# A nanobody against a gamma-glutamylcyclotransferase family protein

An arginine stood out at this site, lying on a strand of the target where the nanobody's CDR1 and CDR3 both met it. The target was a gamma-glutamylcyclotransferase family protein from Priestia aryabhattai, possibly a single domain of it. All structures and binding outcomes here came from prediction, not measurement.

Target sequence: MKNSIPTIKMLGKTMYLYWCYGSNLNQEQMSKRCPDAIPLERAELPSHKLLFRGNSRGFGVATVERDNGSSIPGALWAISERDMKTLDRYEGYPRLYTRGTIRVVNEDGQILDAMTYWMHQSYPKAMPSNDYITTIYNGYMDFGLDARRLHSFYQKHIDELLSEELEYGL

Starting nanobody: EVQLVESGGGLVQAGGSLRLSCAASGSISSIFASRWYRQAPGKQRELVASIFIRGTTYYVDSVKGRFTISRDNAENTLYLQMNSLKPEDTAVYYCWDKPADFGSKSYWGQGTQVTVSS

Modelled complex:
């Protein structure tokens, strides 16, 4: 059982290595949530897709799930223990999101272990609010990620929701 | 083909100021992030400050309030304004650029010495 959260040494301090793909890409938002956090580099999660599932209020929030045909752009942060506690609260861990170790690939092709959050699949698929998707979009801009890839996941998500409605009785 | 060249280092008394420059030779279209690192004798290279493509800055705690990173994109030049210098700031300072295109090679400067006398 892997119980340790991946770490990185920063300025003589041990910090957690956190990979994000959603609203925590937004550097303004992250600076408010996690005052100790240090943005590091870009990295991708292979063999996963990005989609949206309903939070406790029914609004779609971003999550990742296995999908052999897709890779997810994202970024790495160094975060402190107090930042981790604050993130757990914002993510509704462990009820809404769970967390664990995943393997991401940075721009140099290095495979890194990092912590990330994902939703329990028991939550139904849902649409994000415009404000929420805009927050993620600005995060893509903050890290120089290709926003066309976010559009592609978003459009595929819409198409899947529409297909399910047609299939089941509209 | 792209080379980064630091300048502005030197010897300065504690409490003094220096402005480091890092000029790019060759063509870089846009920059995802630029950073200053430093390495004191016998120590590992450490991050000092970062500036990202949309202007967000980050500083390590030991330099917050004293150092300012900035970038002039028209001149392809990165700056580090260092005020209230302390002997523990003595190091070789390196600039680093990462182009915006994902997977692009990052570039390092060769370093400039900063020495702060007590």
């Amino acid at each position: 059982m892997k119980n340790s959260i991946p770490t990185i040494k920063m300025l003589g301090k041990t910090m957690y290595l956190y990979w994000c793909y959603g609203s925590n890409l937004n550097q303004e938002q992250m600076s408010k949530r996690c005052p100790d956090a240090i943005p590091l580099e870009r990295a991708e999660l292979p063999s996963h897709k990005l989609l949206f599932r309903g939070n406790s209020r029914g609004f779609g929030v971003a999550t990742v799930e296995r999908d052999n045909g897709s890779s997810i752009p994202g970024a790495l942060w160094a975060i402190s223990e107090r930042d981790m506690k604050t993130l757990d609260r914002y993510e509704g861990y462990p009820r809404l999101y769970t967390r664990g170790t995943i393997r991401v690939v940075n721009e140099d092709g290095q495979i890194l272990d990092a912590m990330t959050y994902w939703m329990h699949q028991s939550y139904p698929k849902a649409m994000p609010s415009n404000d929420y998707i805009t927050t993620i979009y600005n995060g893509y801009m903050d890290f120089g990620l290709d926003a066309r890839r976010l559009h592609s996941f978003y459009q595929k998500h819409i198409d899947e929701l529409l297909s399910e409605e047609l299939e089941y009785g509209l | 083909e792209v080379q980064l060249v630091e300048s502005g280092g030197g010897l300065v008394q504690a409490g003094g100021s220096l402005r480091l420059s890092c000029a790019a030779s060759g063509s870089i279209s846009s920059i995802f992030a630029s950073r200053w690192y430093r390495q004191a004798p016998g120590k590992q290279r450490e991050l000092v400050a970062s500036i990202f493509i949309r202007g967000t800055t980050y500083y390590v705690d030991s330099v917050k309030g004293r150092f300012t990173i900035s970038r002039d994109n028209a001149e392809n030049t990165l700056y580090l304004q260092m005020n209230s210098l302390k002997p523990e700031d003595t190091a070789v300072y390196y600039c680093w650029d990462k182009p915006a295109d994902f997977g692009s090679k990052s570039y390092w400067g060769q370093g400039t010495q900063v020495t702060v006398s007590s």

Residues are numbered sequentially along each chain, without an antibody numbering scheme. Substitutions were always in the binder, and each mutant was built on and compared with the current lead, initially the starting nanobody.

## 1. Y58->F

Y58 in CDR2 only grazed target A37 and I38. The model suggested that Y58->F raised affinity, and the mutant became the current lead.

F58 packed against target Q27, P39 and W77. Losing the hydroxyl probably let the ring settle more easily against the nonpolar proline and tryptophan.

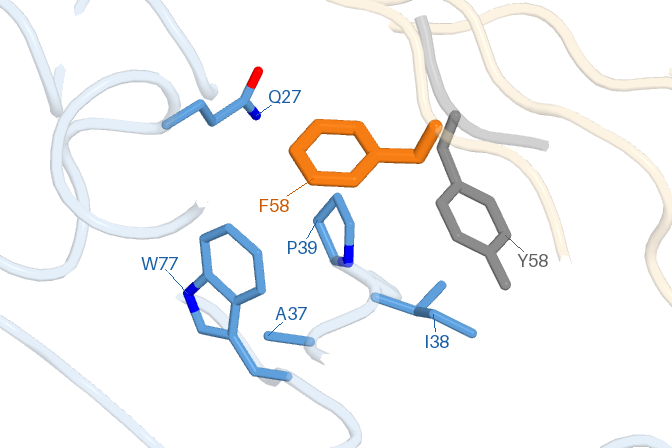
Y58->F near target Q27, P39 and W77, with the old side chain gray, the new one orange and target residues blue. Here and below, any dashes link polar atoms that lie close in one sampled model; the description keeps to bonds found in a majority of the models.

## 2. S104->N

S104 in CDR3 made only slight contact with target E107. Predicted binding for S104->N was weaker than the current lead's, so serine stayed.

Asparagine touched E107 just as lightly, and the contacts did not explain the loss.

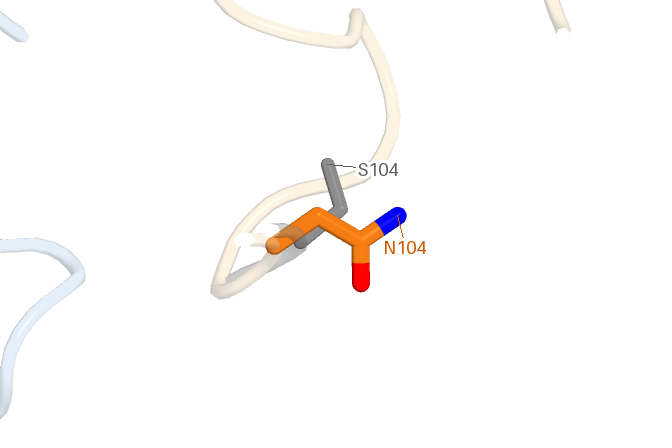
S104->N, with no target residue close enough to be drawn.

## 3. F52->K and A100->E

F52 in CDR2 packed on target Q27 and P39, while the backbone of A100 in CDR3 hydrogen-bonded to target R42. The double mutant was predicted to bind far more weakly and was dropped.

The model could not place it reliably, leaving no new contacts to read. Lysine may have suited the ring's packing site poorly, or glutamate may have disturbed CDR3, but the two effects could not be separated.

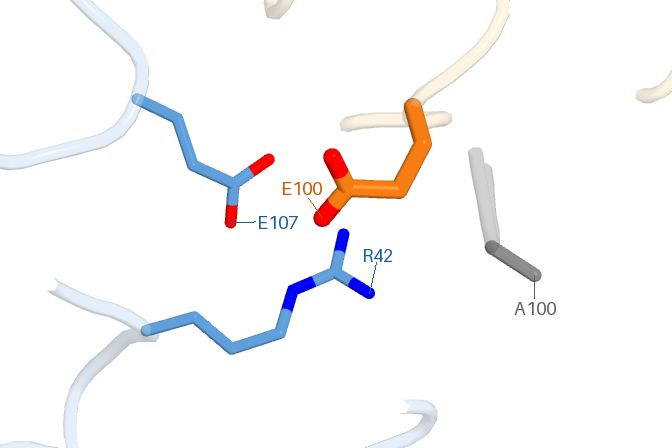
A100->E near target R42 and E107, with the mutant laid onto the earlier design's pose.

## 4. F102->W

F102 in CDR3 rested on target R42, E44 and E107. The predicted verdict on F102->W was a gain, and it was carried forward.

Tryptophan kept those partners and added target A43. Its broader ring probably covered more of the strand, where even charged side chains offer nonpolar stems to pack against.

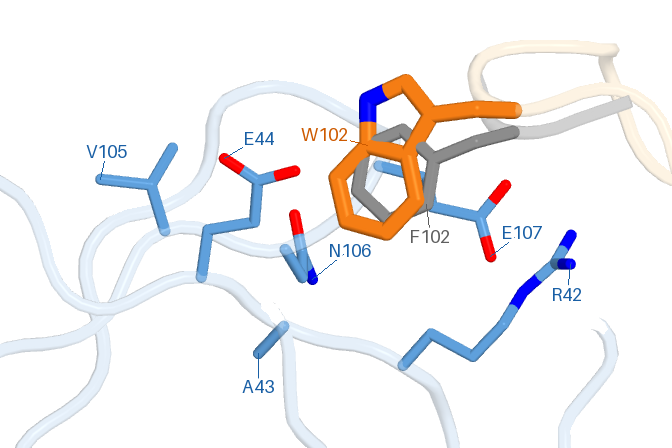
F102->W beside target R42, A43, E44 and E107.

## 5. T56->R and D101->E

T56 in CDR2 brushed target Q27, and D101 in CDR3 brushed target R42 and E107. Together the substitutions likely beat the current lead on computed binding, and both were kept.

R56 packed along target Q27 and E28, while E101 remained peripheral. Arginine's reach toward an acidic residue offered a plausible explanation, but neither substitution was tested alone.

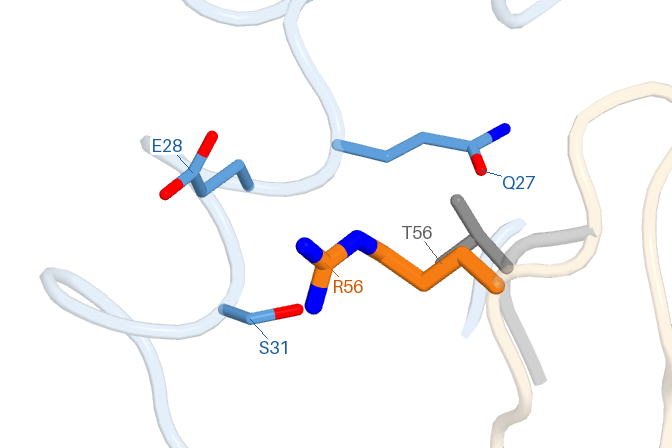
T56->R near target Q27, E28 and S31.

## 6. F58->L

F58 sat against target Q27, P39 and W77. According to the model, F58->L left affinity far lower, so phenylalanine remained.

Leucine packed only on target I38. Binder R35 lost its hydrogen bond to the target P39 backbone and its packing on L40, and binder E46 left target L11, although W102 gained target N106. Hydrophobicity alone seemed insufficient here, and a flat ring may have helped seat the surrounding interface.

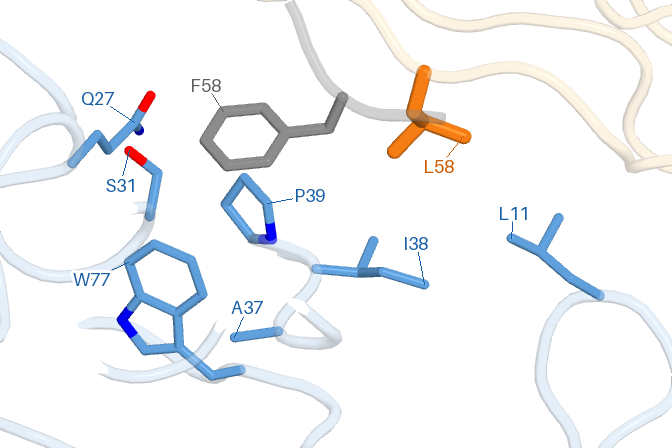
F58->L among target Q27, I38, P39 and W77.

## 7. R54->Y

R54 in CDR2 hydrogen-bonded to the backbone of target N138, packed on M141 and D142, and formed a salt bridge with D142. The predicted interface for R54->Y was much worse, and the mutant was set aside.

Of these contacts, tyrosine kept only the packing on M141. Binder R35 also loosened from target P39 and L40, and F58 traded target Q27 for I38. A neutral ring probably could not replace arginine's charge and hydrogen bonding along this helix.

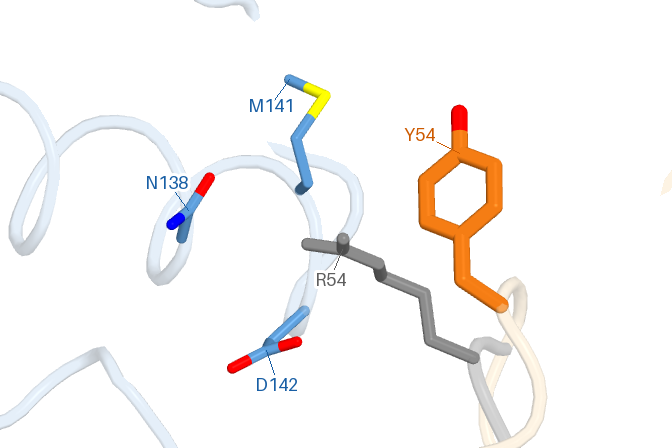
R54->Y beside target N138, M141 and D142.

## 8. F32->L

F32 in CDR1 packed on target E41, R42 and F143. With F32->L, the nanobody was expected to bind more strongly, and this became the current lead.

Leucine retained R42 and F143 but gave up E41. The smaller side chain may have fitted more comfortably, though the contacts alone did not account for the gain.

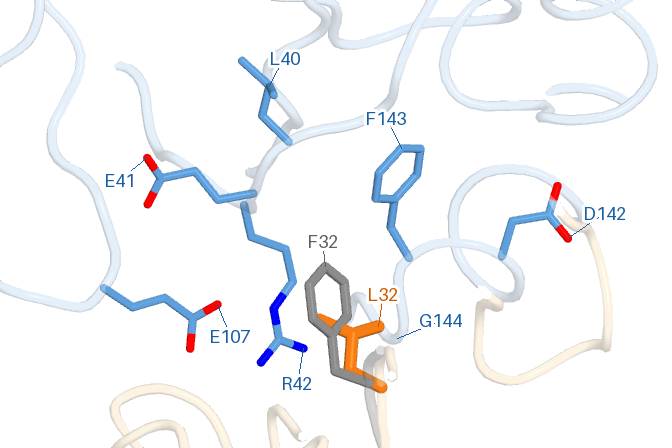
F32->L near target E41, R42 and F143.

## 9. G103->D

G103 in CDR3 hydrogen-bonded through its backbone to target E107. G103->D came out as a large predicted loss and was not kept.

The hydrogen bond survived, but aspartate put a negative charge close to E107, making repulsion the likely cause. Binder W102 also lost target A43, while binder E101 gained a backbone hydrogen bond to target R42.

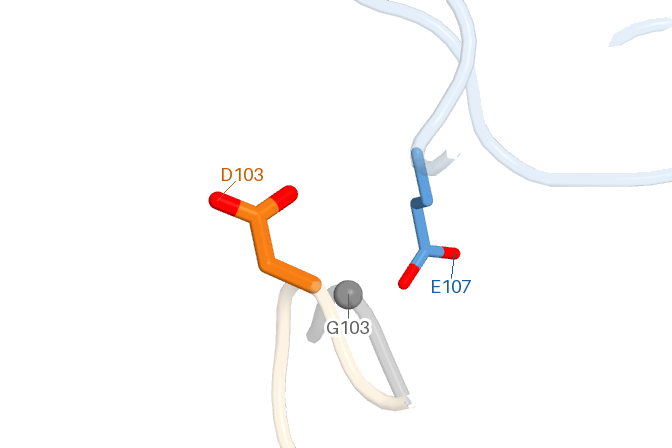
G103->D next to target E107.

## 10. L32->I and F58->Y

L32 touched target R42 and F143, and F58 touched target Q27, P39 and W77. The double mutant fell far behind in predicted binding, so the current lead stood.

I32 kept F143 but exchanged R42 for target G144. Y58 retained the ring's packing and added a hydrogen bond to Q27, and binder P99 gained a backbone hydrogen bond to R42. Isoleucine's branching near the backbone may have fitted poorly, and the tyrosine reversed an earlier favorable substitution, but neither could be blamed alone.

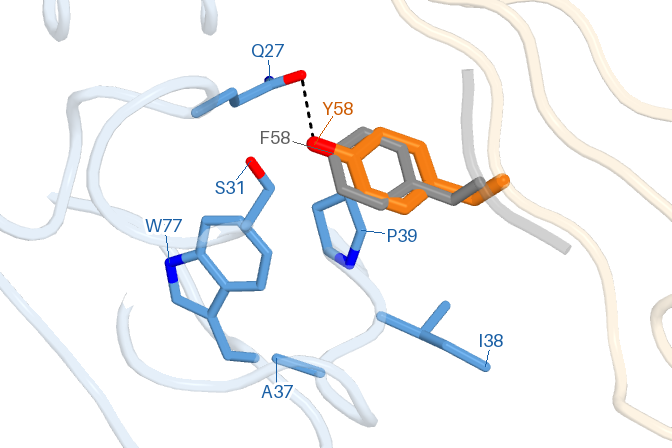
F58->Y near target Q27, P39 and W77.

## 11. S104->Y

S104 still lay at the edge of the interface, just reaching target E107. The model suggested much lower affinity for S104->Y, and serine was retained.

Tyrosine also scarcely reached E107. Binder K98 was no longer close to the like-charged target R42, which did not explain a loss. Since asparagine had also fared worse, the loop may have needed a small residue here for its own shape.

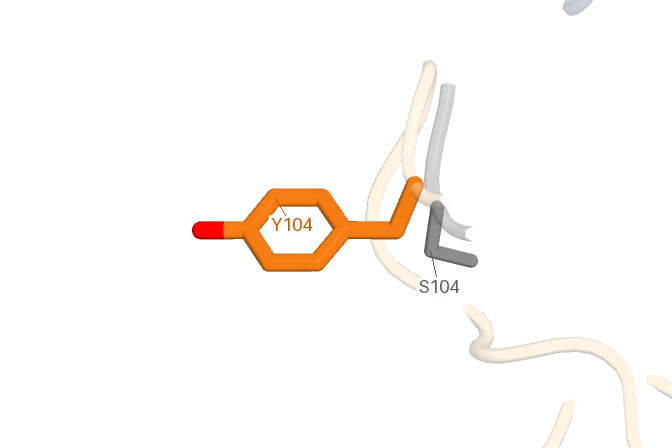
S104->Y, with no target residue near enough to be shown.

## 12. Y59->L

Y59 in CDR2 made glancing contact with target I38. Computed binding for Y59->L was about equal to that of the current lead, which stayed unchanged.

Leucine was equally marginal against I38, suggesting that this side chain contributed little to the interface.

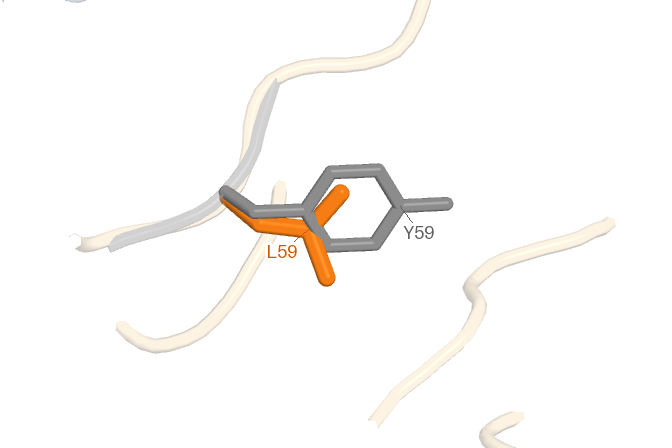
Y59->L, with no target residue within drawing range.

## 13. F52->V

F52 now packed on target Q27, P39 and F143. The F52->V mutant was predicted to bind far more weakly and was discarded.

Valine only skimmed Q27, while binder F58 lost target Q27 and W102 lost target A43. Valine was probably too short to span this patch. The result fitted a need for a large ring, which the earlier lysine mutant had also lacked.

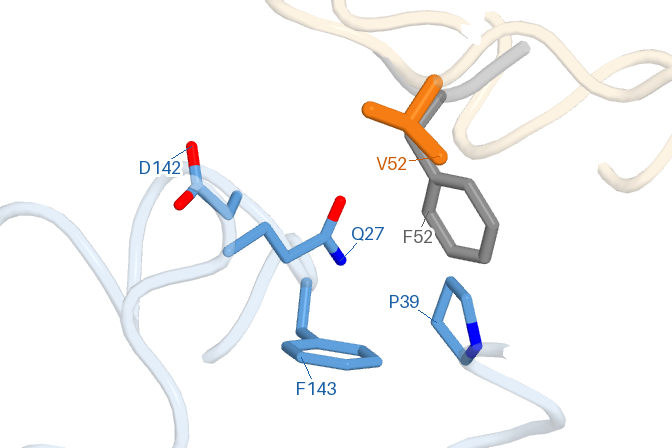
F52->V near target Q27, P39 and F143.

## 14. G103->R

G103 still made its backbone hydrogen bond to target E107. The predicted verdict on G103->R was roughly neutral, and glycine stayed.

Arginine preserved the bond and packed on E107. As with aspartate, binder W102 lost target A43 and E101 gained a backbone hydrogen bond to target R42. Because both mutants shared these shifts, aspartate's penalty probably came from its charge more than from the loss of glycine.

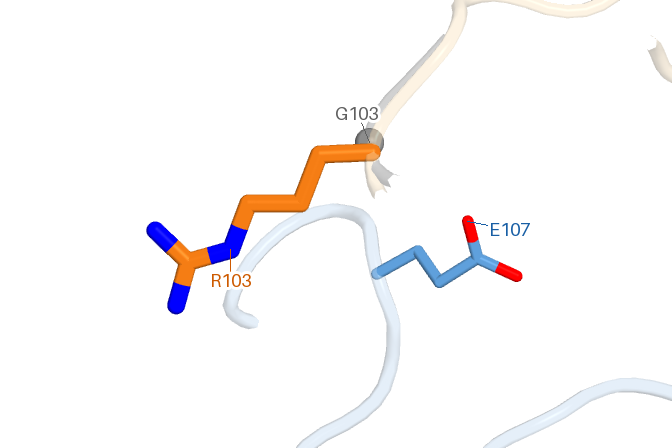
G103->R next to target E107.

## 15. F58->S

F58 remained packed against target Q27, P39 and W77. Against the current lead, F58->S lost heavily on predicted binding and was not adopted.

Serine made only faint contact with target I38 and P39. Like leucine, it apparently could not fill the space the ring had occupied.

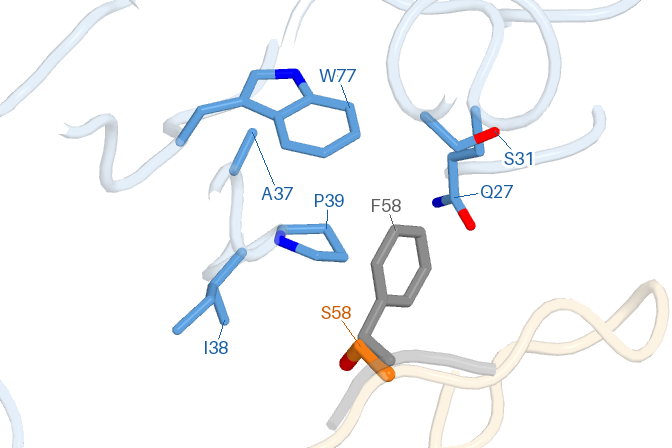
F58->S among target Q27, I38, P39 and W77.

## What the target wants from a binder

The best design came from mutant 8 and carried F32->L, T56->R, Y58->F, D101->E and F102->W. It was predicted to bind far better than the starting nanobody, with a confidently modelled interface.

Final nanobody: EVQLVESGGGLVQAGGSLRLSCAASGSISSILASRWYRQAPGKQRELVASIFIRGRTFYVDSVKGRFTISRDNAENTLYLQMNSLKPEDTAVYYCWDKPAEWGSKSYWGQGTQVTVSS

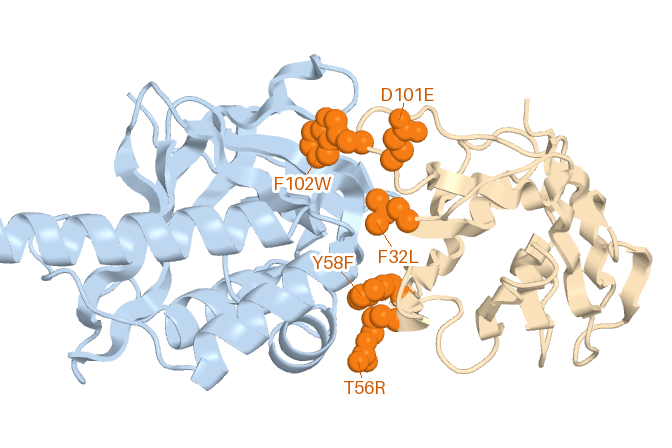
The final complex, with the target pale blue, the binder pale orange and side chains that differ from the start as orange spheres.

The predictions favored aromatic rings at binder positions 52 and 58, covering target Q27 and P39 and reaching F143 and W77, respectively. Phenylalanine served best at both. They also favored tryptophan at 102 across target R42 to E44, and leucine at 32 against target R42 and F143.

Among polar side chains, they favored arginine at 54, paired with target D142. Binder R56 and E101 were supported only as a pair. Binder R35 hydrogen-bonded to the backbone of target P39 and L40, and binder K98 and D61 formed salt bridges with target E107 and K13, respectively, but these three positions were never varied.

The predictions argued against shrinking the rings at 52 or 58, removing the charge at 54, placing an acid at 103 beside target E107, or enlarging S104. Leucine at 59 and arginine at 103 were tolerated without predicted benefit.